# Mutating a minibinder against a Sphingobacterium ferric uptake regulator family protein

The target was a ferric uptake regulator family protein from Sphingobacterium.

Target sequence, possibly a single domain: MEADIIEALKERGLVMTEKRIWIVKAICQAGFIPDVETFWLELRETRPVSWSTIHSTLRLMTLCGILQRESEGHRLVSYLLVDTEKSKNTYQ

Starting binder sequence: QAFFAFAGRPPTREEREAIREFRKFPKPIQRRVRGLFSDWAEGNPEADPEEQVFFFQKILRFARRLLQ

Folding the sequences together gives this model.
């Protein structure tokens, strides 16, 4: 369920507009984003969203410990949702 | 109209090939591709030319899907 993640982001000061909530839900539904640029292009098929909006959302979720960012070959950035051991730590 | 040659340098082979493929699209699709690249580039001011070409090629592959 994405509700806990959305609340954690609100507590960290992110303004959770309807569009940002939609983005967070899409990230949670994906679980693993192997190529963030392709993810963005695919999201734009549904509704307009700027790259900066996607990038800032992913960075905040990473800083909160909700996502883990990895780079492969210095040009490919991926993100993994870290909720399989959620009871372990909500601050990482 | 070469996106990668904004600094005035001559384009690389990969950039020339990407622009050649770009020019095959209808003008409305070309405008959409430009908008996508500009949006991305605004958020990636430190992207090097190889990253820029790599991303531009992703857009072109995506645009081909839209035409099918």
């Amino acid at each position: 369920m994405e509700a806990d993640i959305i609340e954690a982001l609100k507590e960290r000061g992110l303004v959770m507009t309807e569009k940002r909530i939609w983005i967070v839900k899409a990230i949670c539904q994906a679980g693993f984003i192997p190529d963030v640029e392709t993810f963005w292009l695919e999201l734009r098929e549904t509704r307009p969203v700027s790259w900066s909006t996607i990038h800032s959302t992913l960075r905040l979720m990473t800083l909160c410990g909700i996502l883990q960012r990895e780079s492969e070959g210095h040009r490919l950035v991926s993100y993994l949702l870290v909720d399989t051991e959620k009871s372990k730590n909500t601050y990482q | 109209q070469a996106f990668f040659a904004f600094a005035g340098r001559p384009p690389t082979r990969e950039e020339r090939e990407a622009i050649r493929e770009f020019r095959k699209f209808p003008k409305p699709i070309q405008r959409r591709v430009r908008g996508l690249f500009s949006d991305w580039a605004e958020g990636n001011p430190e992207a090097d030319p190889e990253e820029q070409v790599f991303f531009f090629q992703k857009i072109l592959r995506f645009a081909r899907r839209l035409l099918q």

Nothing was measured in a lab, so every structure and effect described here is a computed prediction.

## Helix 3 and the target's charged surface

The first mutant carried I59S, at a helix 3 isoleucine that only grazed target L41. It was computed to be neutral, and the starting design remained the template, the best design so far on which each mutant was built. Serine grazed L41 too. Binder F55 and K58 gained packing while binder R65 lost its salt bridge to target E45, changes that may have offset each other.

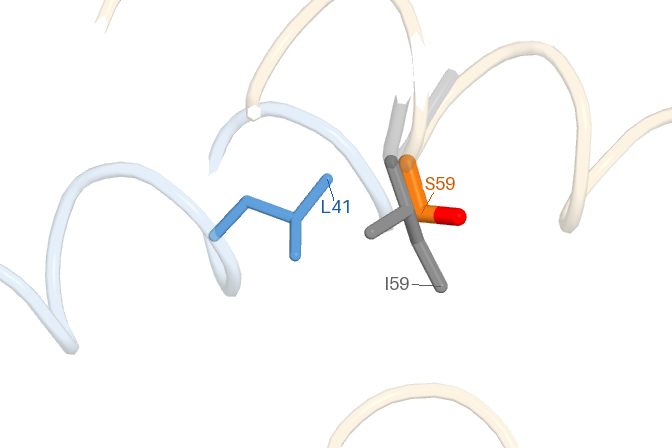
I59S beside target L41, with the old side chain in gray, the new one in orange and the target in blue. Each close-up shows one of several predicted models, with close polar atoms joined by dashes; a bond that most other predictions lack is treated as absent in the text.

F62M and R65Y were made together. Binder F62 had rested against target L41, E42 and E45, and R65 had paired with E45. The combination was computed to be unfavorable. No reliable binding pose emerged, so the loss of the ring could not be separated from the loss of the charge.

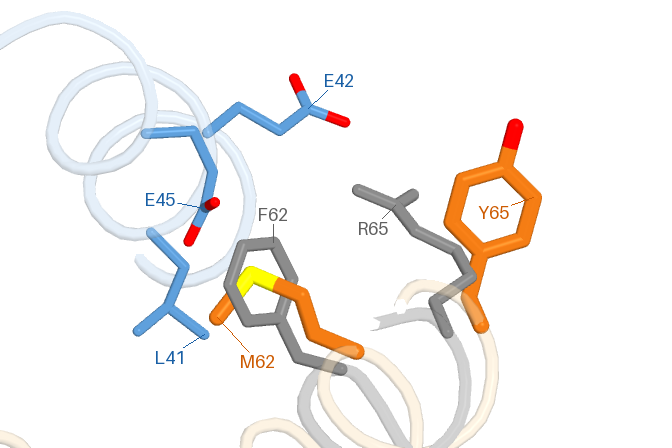
F62M and R65Y with target L41, E42 and E45.

K58R replaced a lysine that formed salt bridges with target D35 and E37. Although it kept the charge, this mutation was computed to be unfavorable. The binder could not be placed with confidence; perhaps arginine's broad, flat end fitted between the acids less well than lysine's compact amine.

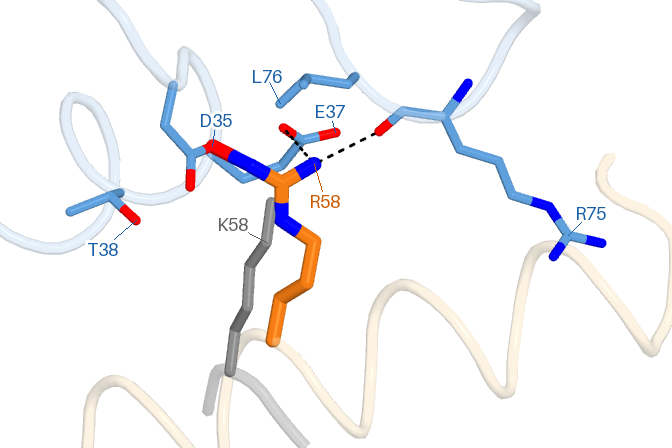
K58R with target D35, E37 and neighboring residues.

E51P removed a glutamate that lay against target R75. Its computed effect was neutral, and it was not kept. Proline just brushed target H74, while binder W40 lost its packing on target E37 and binder R65 its bridge to target E45. Those contacts were apparently dispensable here.

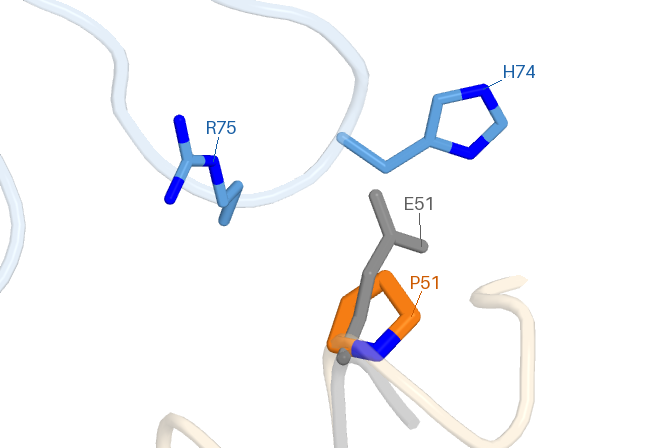
E51P near target H74 and R75.

## Helix 2 at the target's tryptophans

The next mutant combined D39S with F62Y. Binder D39 had packed against target W40 and S50, formed a salt bridge with R44 and hydrogen-bonded to the W51 backbone; binder F62 had covered target L41, E42 and E45. The pair was computed to be unfavorable, and its pose was uncertain. A short, uncharged serine could not replace the salt bridge, but the tyrosine may also have contributed.

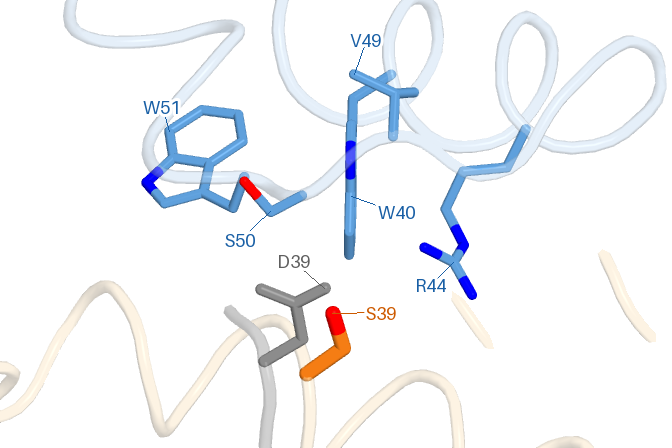
D39S among target W40, R44, S50 and W51.

D39E lengthened that same aspartate, while E50D shortened a helix 3 glutamate that paired with target R75. Together they were computed to be unfavorable, with no dependable pose. Both charges were preserved, which suggested that reach mattered at one or both positions.

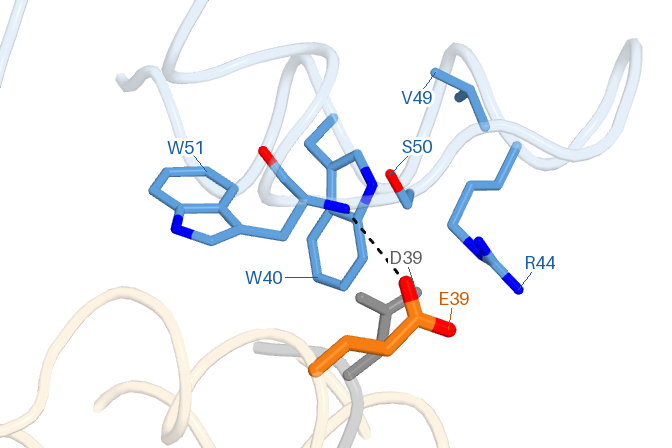
D39E among target W40, R44, S50 and W51.

G43F put a ring on a helix 2 glycine that had only faint contact with target W51. The computed result was unfavorable. The complex was too uncertain to read contacts from, but there may have been little room for a side chain.

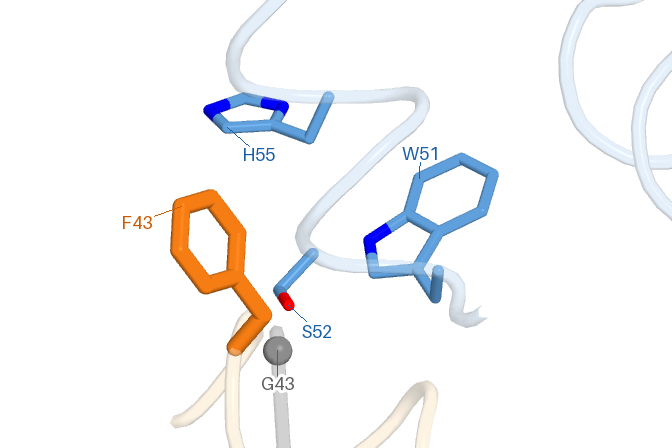
G43F near target W51, S52 and H55.

W40F changed the binder's own tryptophan, which hydrogen-bonded to target E37 and nestled against target E37, W40 and W51. It was computed to be unfavorable, leaving the starting design as the template. No trustworthy pose was found. Phenylalanine is smaller and lacks the indole NH, so it probably gave up both packing area and the hydrogen bond.

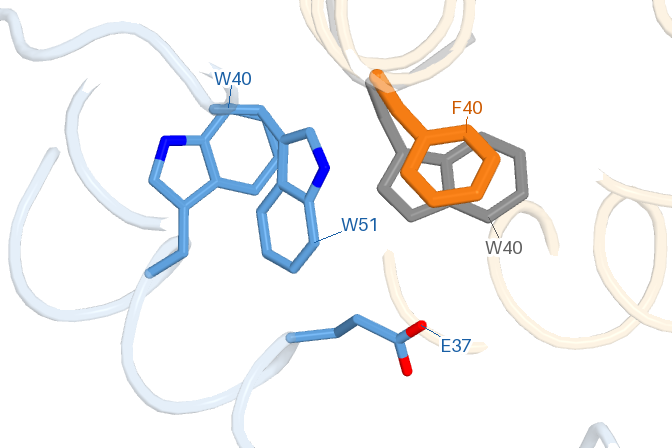
Binder W40F with target E37, W40 and W51.

## Along the target's L41, R44 and W51

F62H exchanged the phenylalanine lying on target L41, E42 and E45 for a polar ring. This mutant was computed to be strongly favorable and became the template. Histidine still packed against L41 and E42, and added hydrogen bonds to the L41 backbone and to E45. Elsewhere, binder K58 gained packing on target E37, and binder L66 on target E45. A ring that could both pack and donate hydrogen bonds likely suited this partly acidic patch better than a purely hydrophobic one.

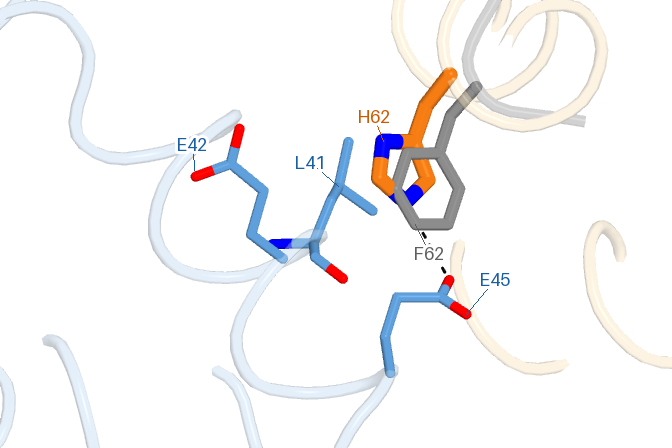
F62H against target L41, E42 and E45.

N44T altered a binder loop residue that skimmed target W51. The mutation was computed to be neutral and was not carried forward. Threonine made a hydrogen bond to W51, which may have done little more than replace one to water.

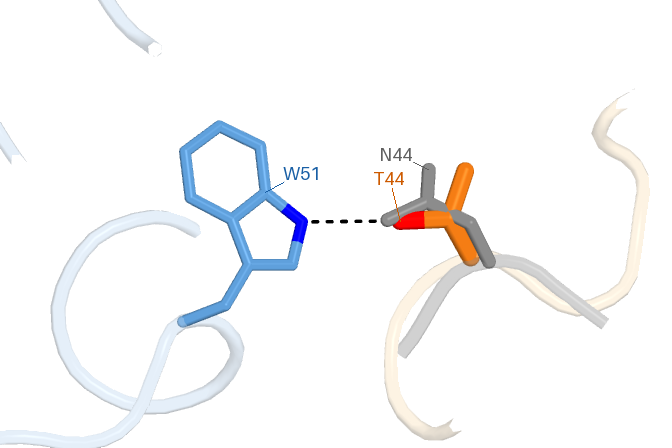
N44T beside target W51.

L36A trimmed a helix 2 leucine that packed against target W40, L41 and R44. Computed to be favorable, it joined F62H in the template. Alanine touched those residues only lightly, so the contacts did not explain the gain. Possibly the leucine had crowded the surrounding interface.

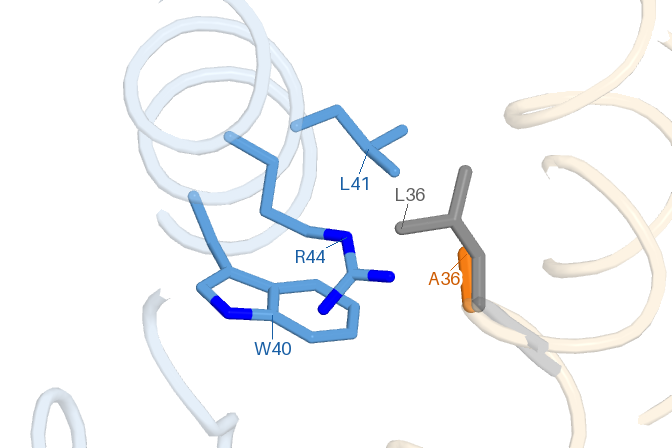
L36A facing target W40, L41 and R44.

A36V was then paired with D39Q. Binder A36 had light contact with target W40, L41 and R44, while D39 still held target W40, S50, R44 and the W51 backbone. The double mutant was computed to be strongly unfavorable. Valine packed against target W40, and glutamine kept the aspartate's packing and backbone hydrogen bond but lost the R44 salt bridge. Binder I59 also lost its packing on target L41. The missing charge was a plausible cause, though added bulk at position 36 could not be excluded.

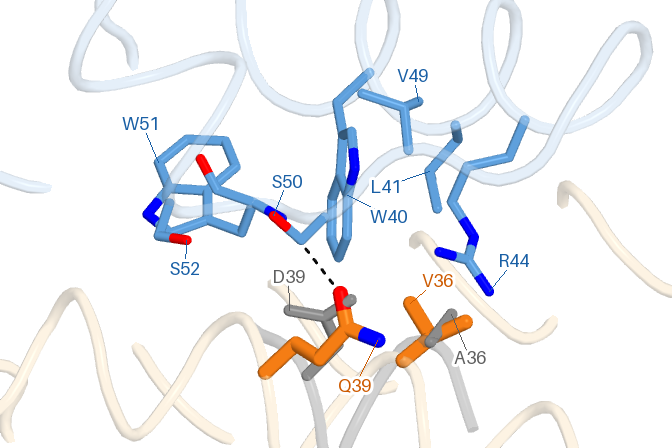
D39Q and A36V with target W40, L41, R44, S50 and W51.

D39P changed only the aspartate that bridged to target R44 and bonded to the W51 backbone. The computed effect was strongly unfavorable. Proline kept just a glancing contact with W51, and new packing of binder A36 on target W40 and binder E51 on target H74 did not compensate. Losing the aspartate's interactions probably mattered, and proline may also have strained helix 2.

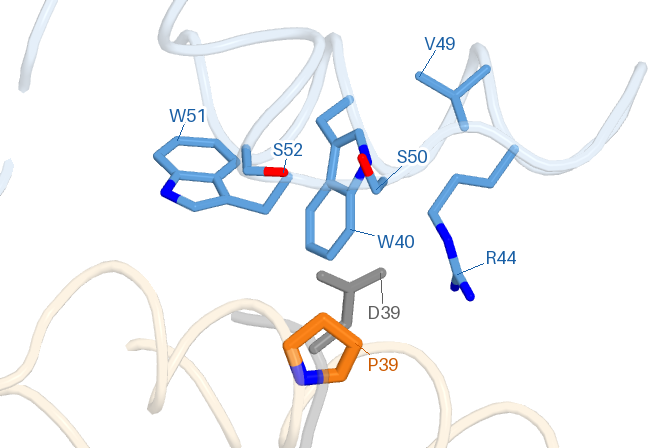
D39P among target W40, R44, S50 and W51.

## The target's R75 loop and the face of helix 2

E51D and A63F came together on helix 3. Binder E51 had leaned on target R75, and A63 had no consistent target contact. The pair was computed to be favorable, and both entered the template. Aspartate formed a salt bridge with R75, whereas phenylalanine only grazed target E45. The shorter acid may have positioned its charge better, but neither mutation was tested alone.

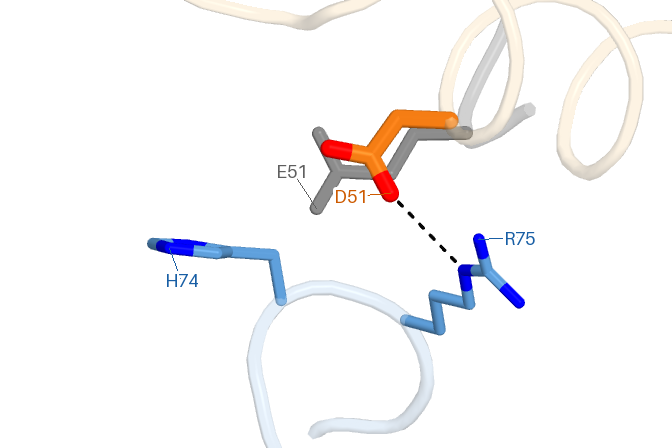
E51D near target H74 and R75.

A36S added a hydroxyl to the alanine that lightly touched target W40, L41 and R44. It was computed to be neutral, so alanine stayed. Serine packed against target W40 and hydrogen-bonded to R44, suggesting that small size counted for more here than extra contacts.

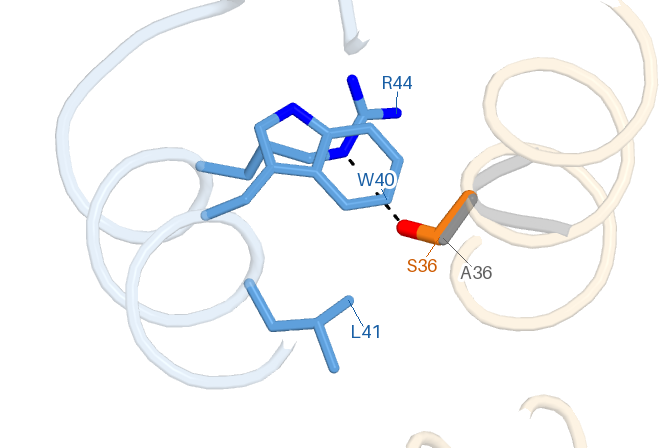
A36S facing target W40, L41 and R44.

G43I placed a branched side chain on the glycine that brushed target W51. This mutant was computed to be strongly unfavorable. Isoleucine did pack against target W51 and S52, so contacts alone did not account for the result. As with phenylalanine, bulk may have hindered the close approach of helix 2, or the end of the helix may have needed glycine's backbone freedom.

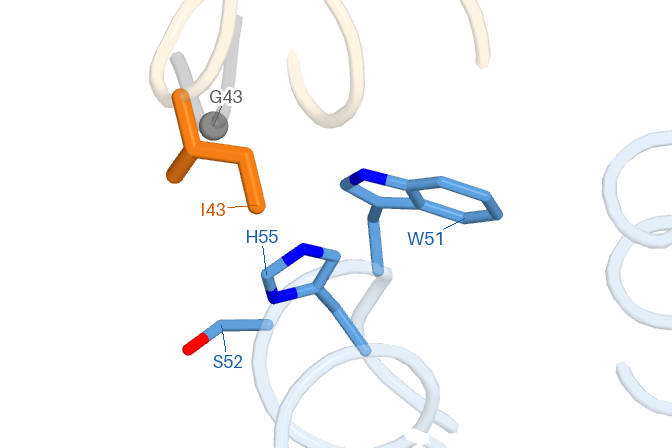
G43I near target W51, S52 and H55.

## The whole interface

The best design carried L36A, E51D, F62H and A63F. Relative to the start, this set was computed to be strongly favorable, and the interface was predicted with confidence.

Final binder sequence: QAFFAFAGRPPTREEREAIREFRKFPKPIQRRVRGAFSDWAEGNPEADPEDQVFFFQKILRHFRRLLQ

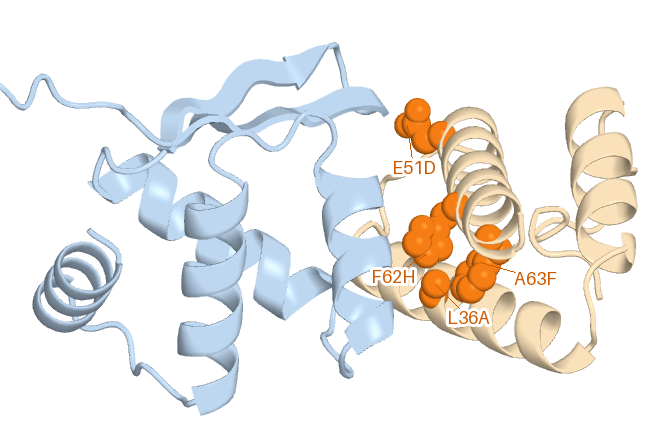
The final complex, with the target in pale blue, the binder in pale orange and side chains that differ from the start as orange spheres.

On helix 2, the predictions favored an aspartate at binder position 39, reaching target R44 and the W51 backbone, and a tryptophan at 40, bonding to target E37 and packing against target W40 and W51. Nearby they favored small residues: alanine or serine at 36 and glycine at 43.

On helix 3, they favored lysine at 58 for target D35 and E37, and histidine at 62, the clearest single gain, for target L41, E42 and E45. Binder E50 and D51 supplied acids for target R75, although the benefit of D51 was never separated from that of F63. Binder F54, F55, I59 and L66 added packing in the final model, and binder R32 and R65 paired with target E45 and E42, respectively.

The predictions argued against bulk at binder position 43, leucine at 36, and replacing D39, W40 or K58, even with similar residues. They favored side chains matched to the target in charge, reach and size, and an added contact was not in itself enough.